Q: What is the target, and how does the starting design sit on it?
Target, the small subunit of acetolactate synthase 2 from Alteromonadaceae (possibly one domain of it): MNYQIDLLLADQPAVLERVLQTTRYRGFRINQLNMQPTASQLKVSMQVYGKQPINILTTQLHKLYDLASLECQAQQNSTLGRRSLAAQTLPKTA
Starting nanobody: QVQLVESGGGLVQPGGSLRLSCAASGFLIEYYETYWVRQAPGKGPEWLSHMSKYRGTTKYTDSVKGRFTISRDNAKNTLYLQMNSLKPDDTAVYYCVAESVINGGLKYWGQGTQVTVSS

A: All structures and outcomes here are computed predictions about the interface, not measurements. Numbering is sequential along each chain, with no antibody scheme.

The nanobody lies along the target strand from Ser69 to Ala74. In CDR1, Gly26 and Leu28 pair backbone to backbone with that strand, while Tyr31 and Tyr32 rest against the site. CDR2 contributes Lys53 and Tyr54. In CDR3, Ser100, Val101 and Ile102 converge on the target's Glu71, and Ile102 also covers neighbouring strands. Each variant is compared with the incumbent, the best design so far.

Q: Tell me if Y31R compromises binding.

A: Yes, predicted binding is compromised. The binder's Tyr31 hydrogen-bonds to the target's Thr58 and lies against Thr58 and Leu70. With arginine, no reliable placement emerges. A flexible, charged chain is probably a poor substitute for a flat ring there.

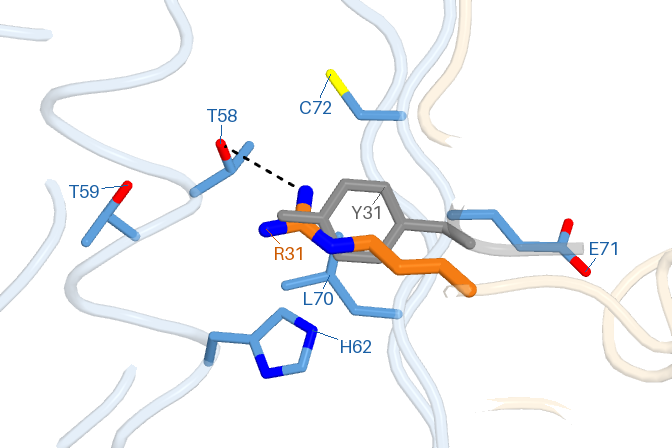
Y31R near target Thr58 and Leu70, with the old side chain in gray, the new one in orange and target residues in blue. The close-ups each come from a single predicted structure, whose polar contacts are dashed; some don't hold up in repeat predictions, and the text doesn't count them.

Q: If N103F were adopted, would it be worth keeping for binding purposes?

A: Not especially; predicted binding barely changes, so it is left out. Asn103, in CDR3, hydrogen-bonds to the target's Asp6 and Lys43. Phenylalanine gives up those bonds and leans on the target's Asp6 and Arg82 as the binder moves. The new packing may offset the loss.

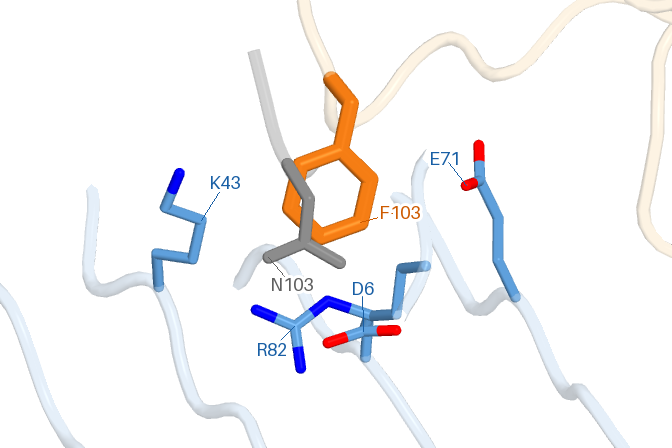
N103F with target Asp6, Lys43 and Arg82.

Q: Rate Y54H as positive, negative, or null for affinity.

A: Null, by the prediction. The binder's Tyr54 touches the target's His62 and hydrogen-bonds to the Leu70 backbone. In an adjusted pose, histidine loses that bond but both touches and hydrogen-bonds to His62, apparently an even trade. The starting design remains the incumbent.

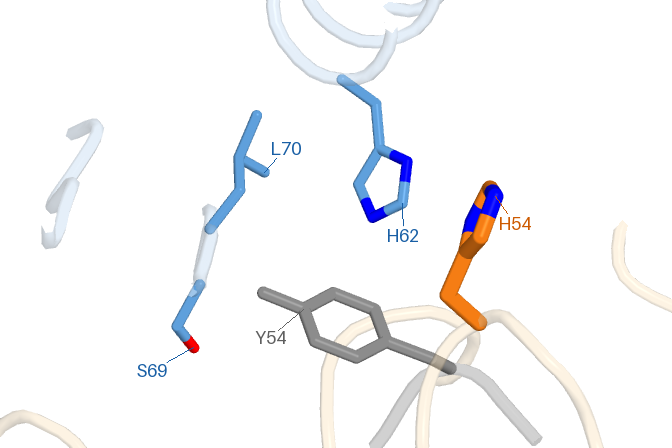
Y54H with target His62 and Leu70.

Q: Does Y32P improve binding to the target?

A: No, it is predicted to make binding worse. The binder's Tyr32 lies against the target's Glu71 and hydrogen-bonds to the Cys72 backbone. The proline variant has no dependable docking. Proline removes the ring and hydroxyl and also constrains the loop, and either change could matter.

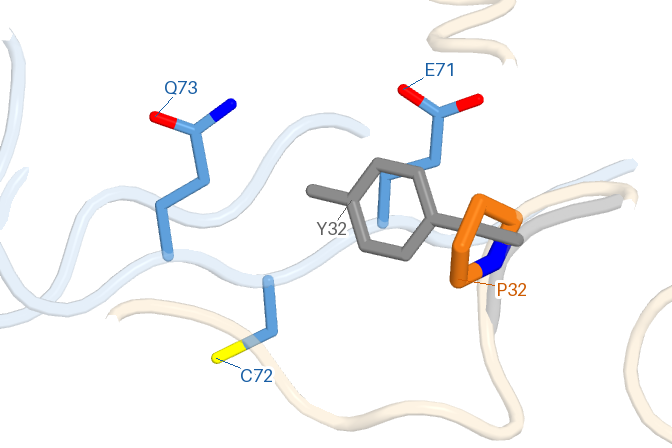
Y32P laid onto the earlier design's pose, with target Glu71 and Cys72.

Q: Is binding better after G26E, or not?

A: Far better in the prediction, and this becomes the incumbent. Glu26 keeps glycine's backbone bond to the target's Ala74 and adds side-chain contact with Gln76. The binder also resettles: its Leu28 reaches the target's Tyr3, and its Tyr31 reaches Glu71 and Cys72, though its Asn103 loses the bond to Asp6. The gain may reflect a better seating of CDR1 as a whole.

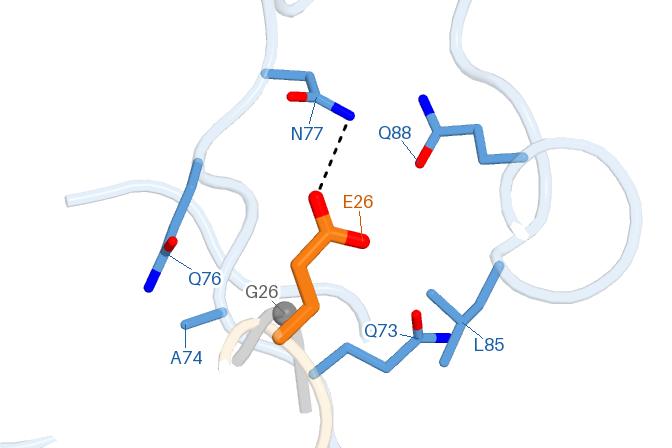
G26E with target Ala74 and Gln76, the old binder laid onto the new pose.

Q: Does L28I strengthen or weaken the complex with the target?

A: It weakens the modelled complex greatly. The binder's Leu28 contacts the target's Tyr3, Cys72 and Gln73. Isoleucine keeps the backbone bond and packing with Cys72, but the binder moves and the other contacts go. Branching next to the backbone probably gives the wrong shape, despite similar hydrophobicity.

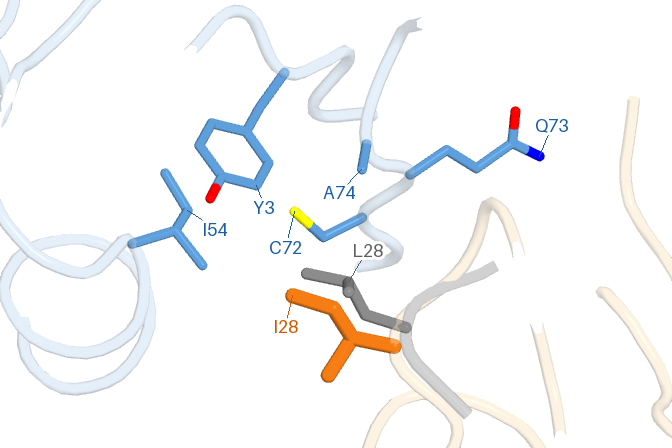
L28I with target Tyr3, Cys72 and Gln73.

Q: Tell me if E26L compromises binding.

A: Yes, binding is expected to suffer. Leucine preserves the backbone bond to the target's Ala74 but lacks glutamate's contact with Gln76. This polar edge of the site may offer little to a hydrophobic side chain.

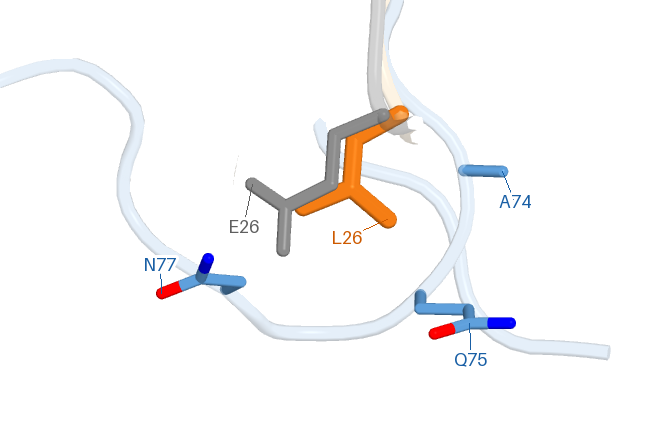
E26L with target Ala74, Gln75 and Asn77, the old binder laid onto the new pose.

Q: Would Y31N be worth keeping for binding purposes?

A: No, predicted binding declines sharply. The incumbent's Tyr31 spans the target's Thr58, Leu70, Glu71 and Cys72, and with asparagine the complex cannot be placed with confidence. A small amide can hydrogen-bond, but presumably cannot cover that surface.

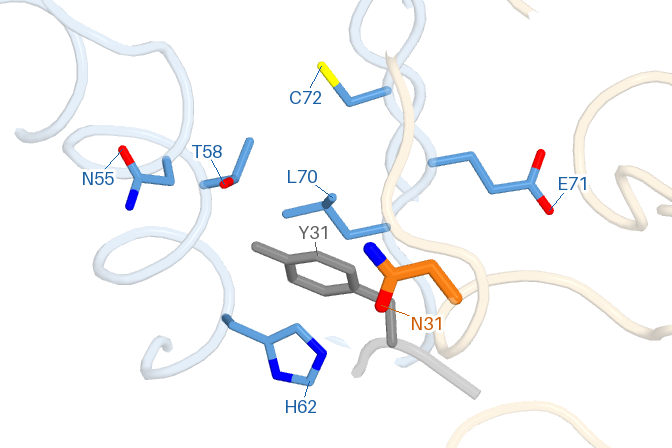
Y31N with target Thr58, Leu70, Glu71 and Cys72.

Q: Rate Y54H for affinity again, now with Glu26 in the binder.

A: Strongly negative, the prediction says. Here the binder's Tyr54 contacts the target's His62 and Leu70 and bonds to the Leu70 backbone, and histidine leaves the docking unresolved. The same mutation was neutral in the starting design, so perhaps the reseated binder accommodates it less well. An outcome need not transfer between backgrounds.

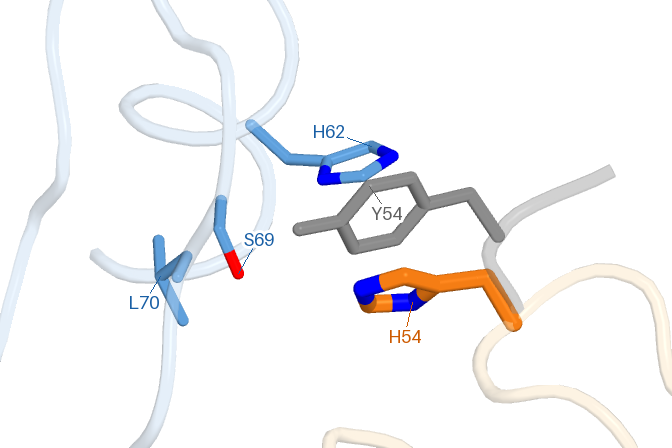
Y54H with target His62, Ser69 and Leu70.

Q: Does L28T improve binding?

A: No, it makes predicted binding much worse, with no trustworthy pose to replace Leu28's contacts with the target's Tyr3, Cys72 and Gln73. Threonine branches early like isoleucine, and is also smaller and polar. Both results suggest that leucine's shape matters.

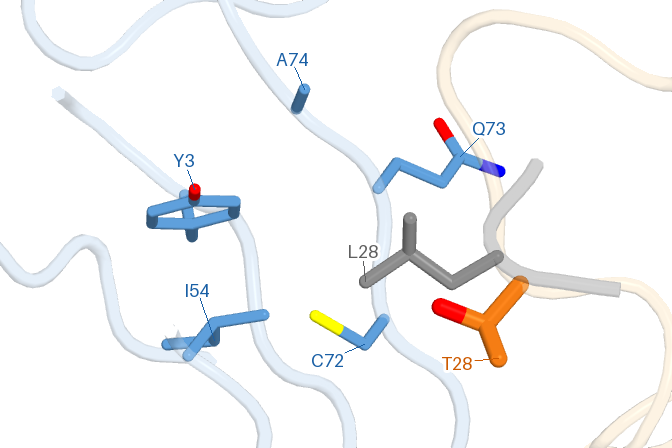
L28T with target Tyr3, Cys72 and Gln73.

Q: Is binding better after Y31W, or not?

A: Better, as modelled, and Trp31 joins Glu26 in the incumbent. Tryptophan gives up tyrosine's hydrogen bond to the target's Thr58 and its Cys72 contact, but still covers Thr58, Leu70 and Glu71 and now reaches His62. The binder repositions, bringing its framework Trp109 against the target's Pro91. Taken with the arginine and asparagine variants, this suggests that a broad aromatic face between the target's helix and strand matters more than the hydrogen bond.

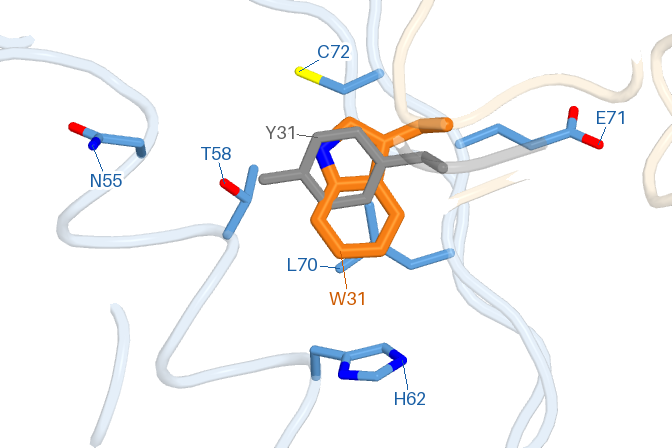
Y31W with target Thr58, His62, Leu70 and Glu71.

Q: Does N103H strengthen or weaken the complex?

A: It weakens the predicted complex. The incumbent's Asn103 hydrogen-bonds to the target's Lys43, whereas histidine only rests against Asp6. Phenylalanine lost hydrogen bonds at no net cost, but it also reached the target's Arg82, in a different background. Histidine may simply get less in return.

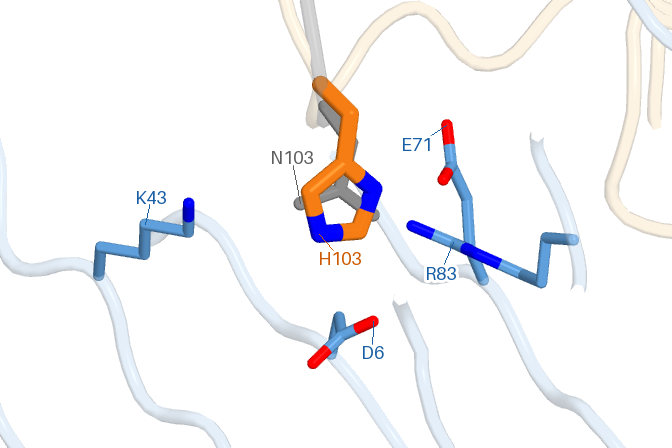
N103H with target Asp6 and Lys43.

Q: Tell me if E26Y compromises binding.

A: Yes, computed binding is compromised. Like glutamate, tyrosine bonds through its backbone to the target's Ala74 and touches Gln76. However, the binder moves, and its Trp109 leaves the target's Pro91. Reaching Gln76 is evidently not enough, so glutamate's charge or shape may matter.

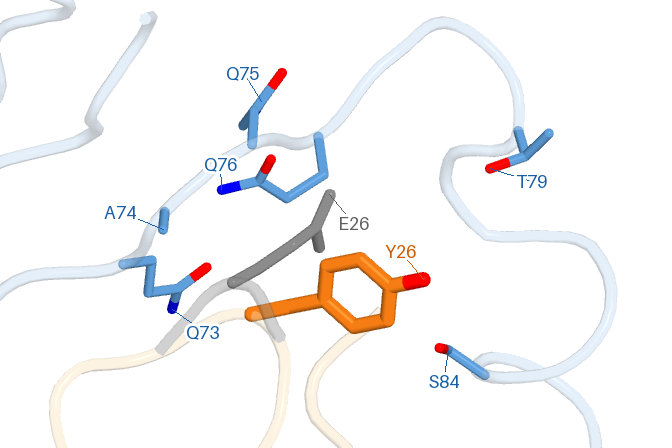
E26Y with target Ala74 and Gln76.

Q: If the reversion E26G were adopted, would it be worth keeping?

A: No, predicted binding declines. The backbone bond to the target's Ala74 survives, but the Gln76 contact goes. In the binder's framework, Trp109 loses the target's Pro91, while Pro45 and Tyr95 pick up Thr93 and Leu90. Glutamate thus outperforms glycine with either Tyr31 or Trp31 present.

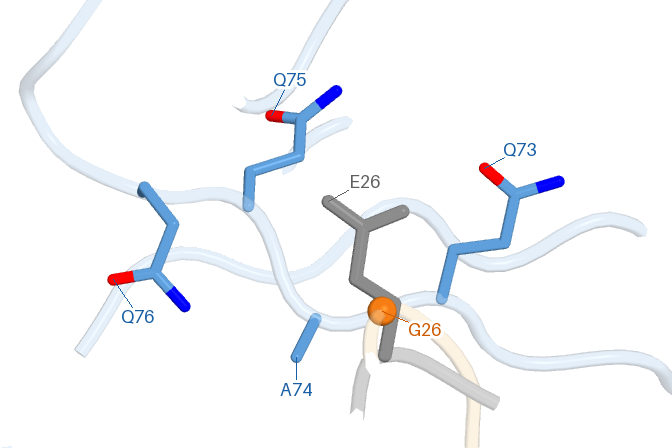
E26G with target Ala74 and Gln76.

Q: Rate K107G as positive, negative, or null for affinity.

A: Predicted to be strongly negative. Lys107, in CDR3, only grazes the target's Gln88, and glycine only grazes Leu85, so direct contacts don't explain the drop. The binder shifts, its Tyr108 engaging the target's Arg82 and its Trp109 leaving Leu90 and Pro91. Glycine may loosen a loop that needs to hold its shape.

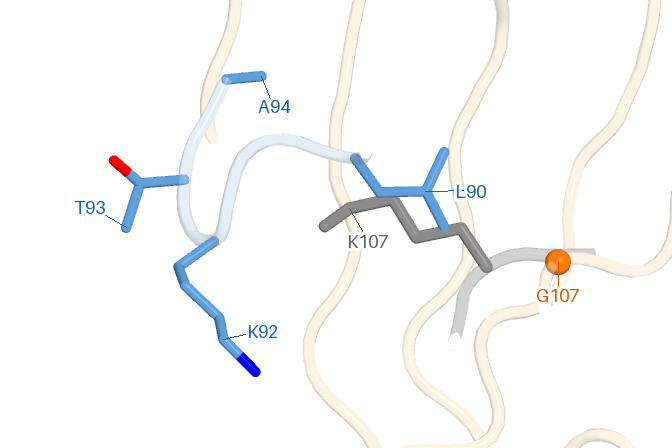
K107G with target Leu90, Lys92, Thr93 and Ala94.

Q: Does S100N improve binding to the target?

A: No, it is expected to make binding much worse. The binder's Ser100 hydrogen-bonds to the target's Glu71, and asparagine yields no convincing complex. Its amide could donate a bond too, but may be too bulky where the binder's Val101 and Ile102 also meet Glu71.

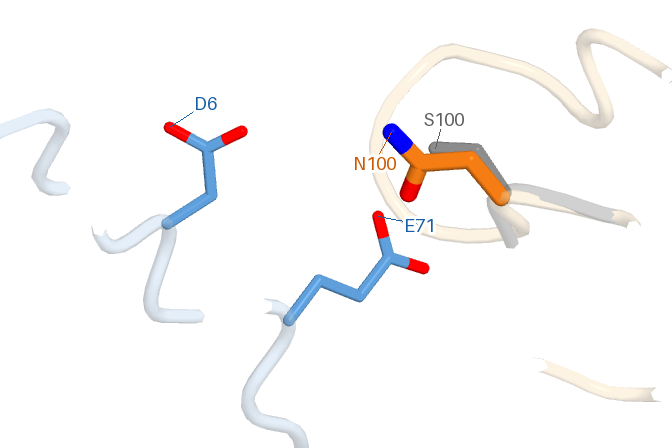
S100N laid onto the earlier design's pose, with target Asp6 and Glu71.

Q: Is binding better after Y32A, or not?

A: Not better; it is predicted to be far worse. Alanine cannot reproduce Tyr32's packing against the target's Glu71 and Cys72 or its bond to the Cys72 backbone, and the binder's placement becomes uncertain. Since alanine lacks proline's backbone constraint, the missing tyrosine side chain is the likely common cause.

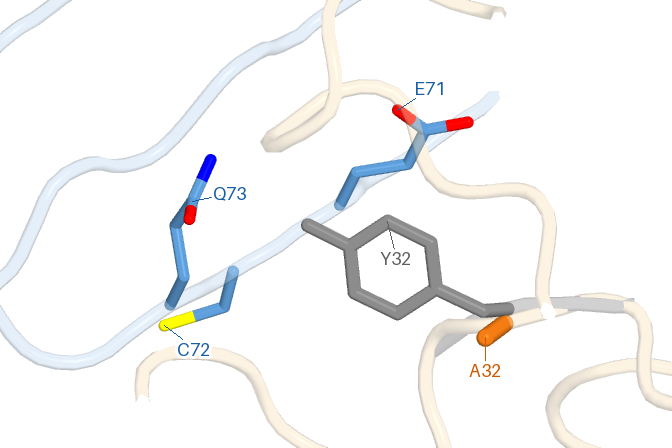
Y32A laid onto the earlier design's pose, with target Glu71 and Cys72.

Q: Does Y54P strengthen or weaken the complex?

A: It strengthens the modelled complex, and Pro54 is carried forward. With Trp31 present, the binder's Tyr54 touches only the target's His62, no longer bonding to Leu70. Proline keeps that contact, while the binder's Trp109 loses the target's Pro91. The contacts don't account for the gain, though proline may steady CDR2 at little cost once tyrosine's bond is gone.

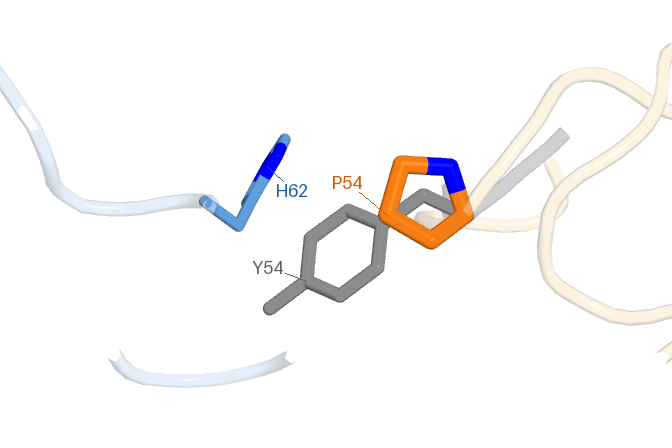
Y54P with target His62.

Q: Tell me if S100D compromises binding.

A: Yes, severely, according to the prediction. The binder's serine hydroxyl bonds to the target's Glu71, whereas aspartate would bring one negative charge up to another, and no credible pose results. Neutral asparagine fared badly too, so size may matter as well as charge.

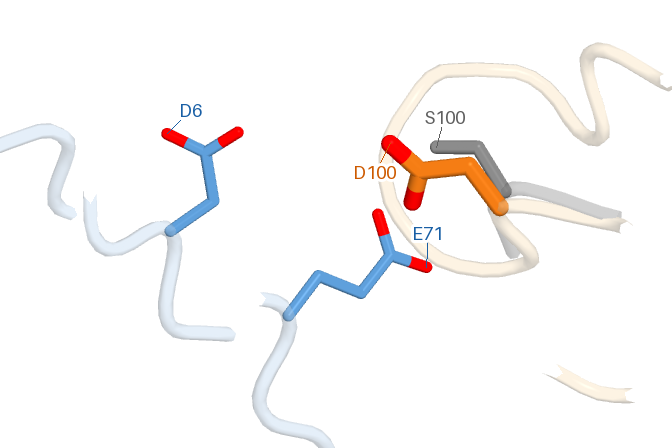
S100D laid onto the earlier design's pose, with target Asp6 and Glu71.

Q: Which design comes out best?

A: The one carrying G26E, Y31W and Y54P. It is predicted to bind far better than the start, though its modelled interface is only moderately confident.
Final sequence: QVQLVESGGGLVQPGGSLRLSCAASEFLIEWYETYWVRQAPGKGPEWLSHMSKPRGTTKYTDSVKGRFTISRDNAKNTLYLQMNSLKPDDTAVYYCVAESVINGGLKYWGQGTQVTVSS

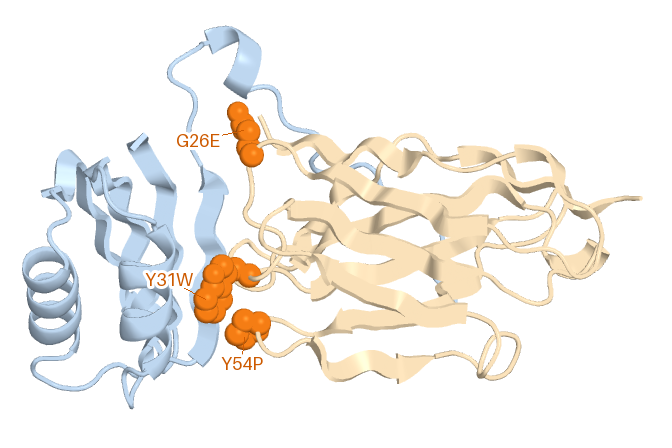
The whole final complex, with the target in pale blue, the binder in pale orange and side chains that differ from the start as orange spheres.

Q: What does this target want from a binder?

A: The predictions favor a binder that follows the target's Ser69 to Ala74 strand, with backbone bonds from binder positions 26 and 28 and a polar cluster around the target's Glu71. That cluster includes the binder's small Ser100 hydroxyl, the Val101 and Ile102 backbone, and a salt bridge from Lys53. The binder's Ile102 also supplies broad packing, although positions 53, 101 and 102 were never varied.

In CDR1, they favor leucine at 28, a large aromatic at 31, preferably tryptophan, and tyrosine at 32. Glutamate is the best residue tried at 26, although its contact with the target's Gln76 is absent from the final model. Proline suits 54 in the Glu26 and Trp31 background. Asparagine at 103 bonds to the target's Asp6 and Lys43, though phenylalanine matched it in the starting design.

They disfavor early branching at 28, arginine or asparagine at 31, removing the ring at 32, larger or acidic residues at 100, and glycine at 107. Histidine brings no predicted benefit at 54 or 103. Framework contacts with the target's C-terminal stretch come and go in better and worse variants alike, making them a poor guide.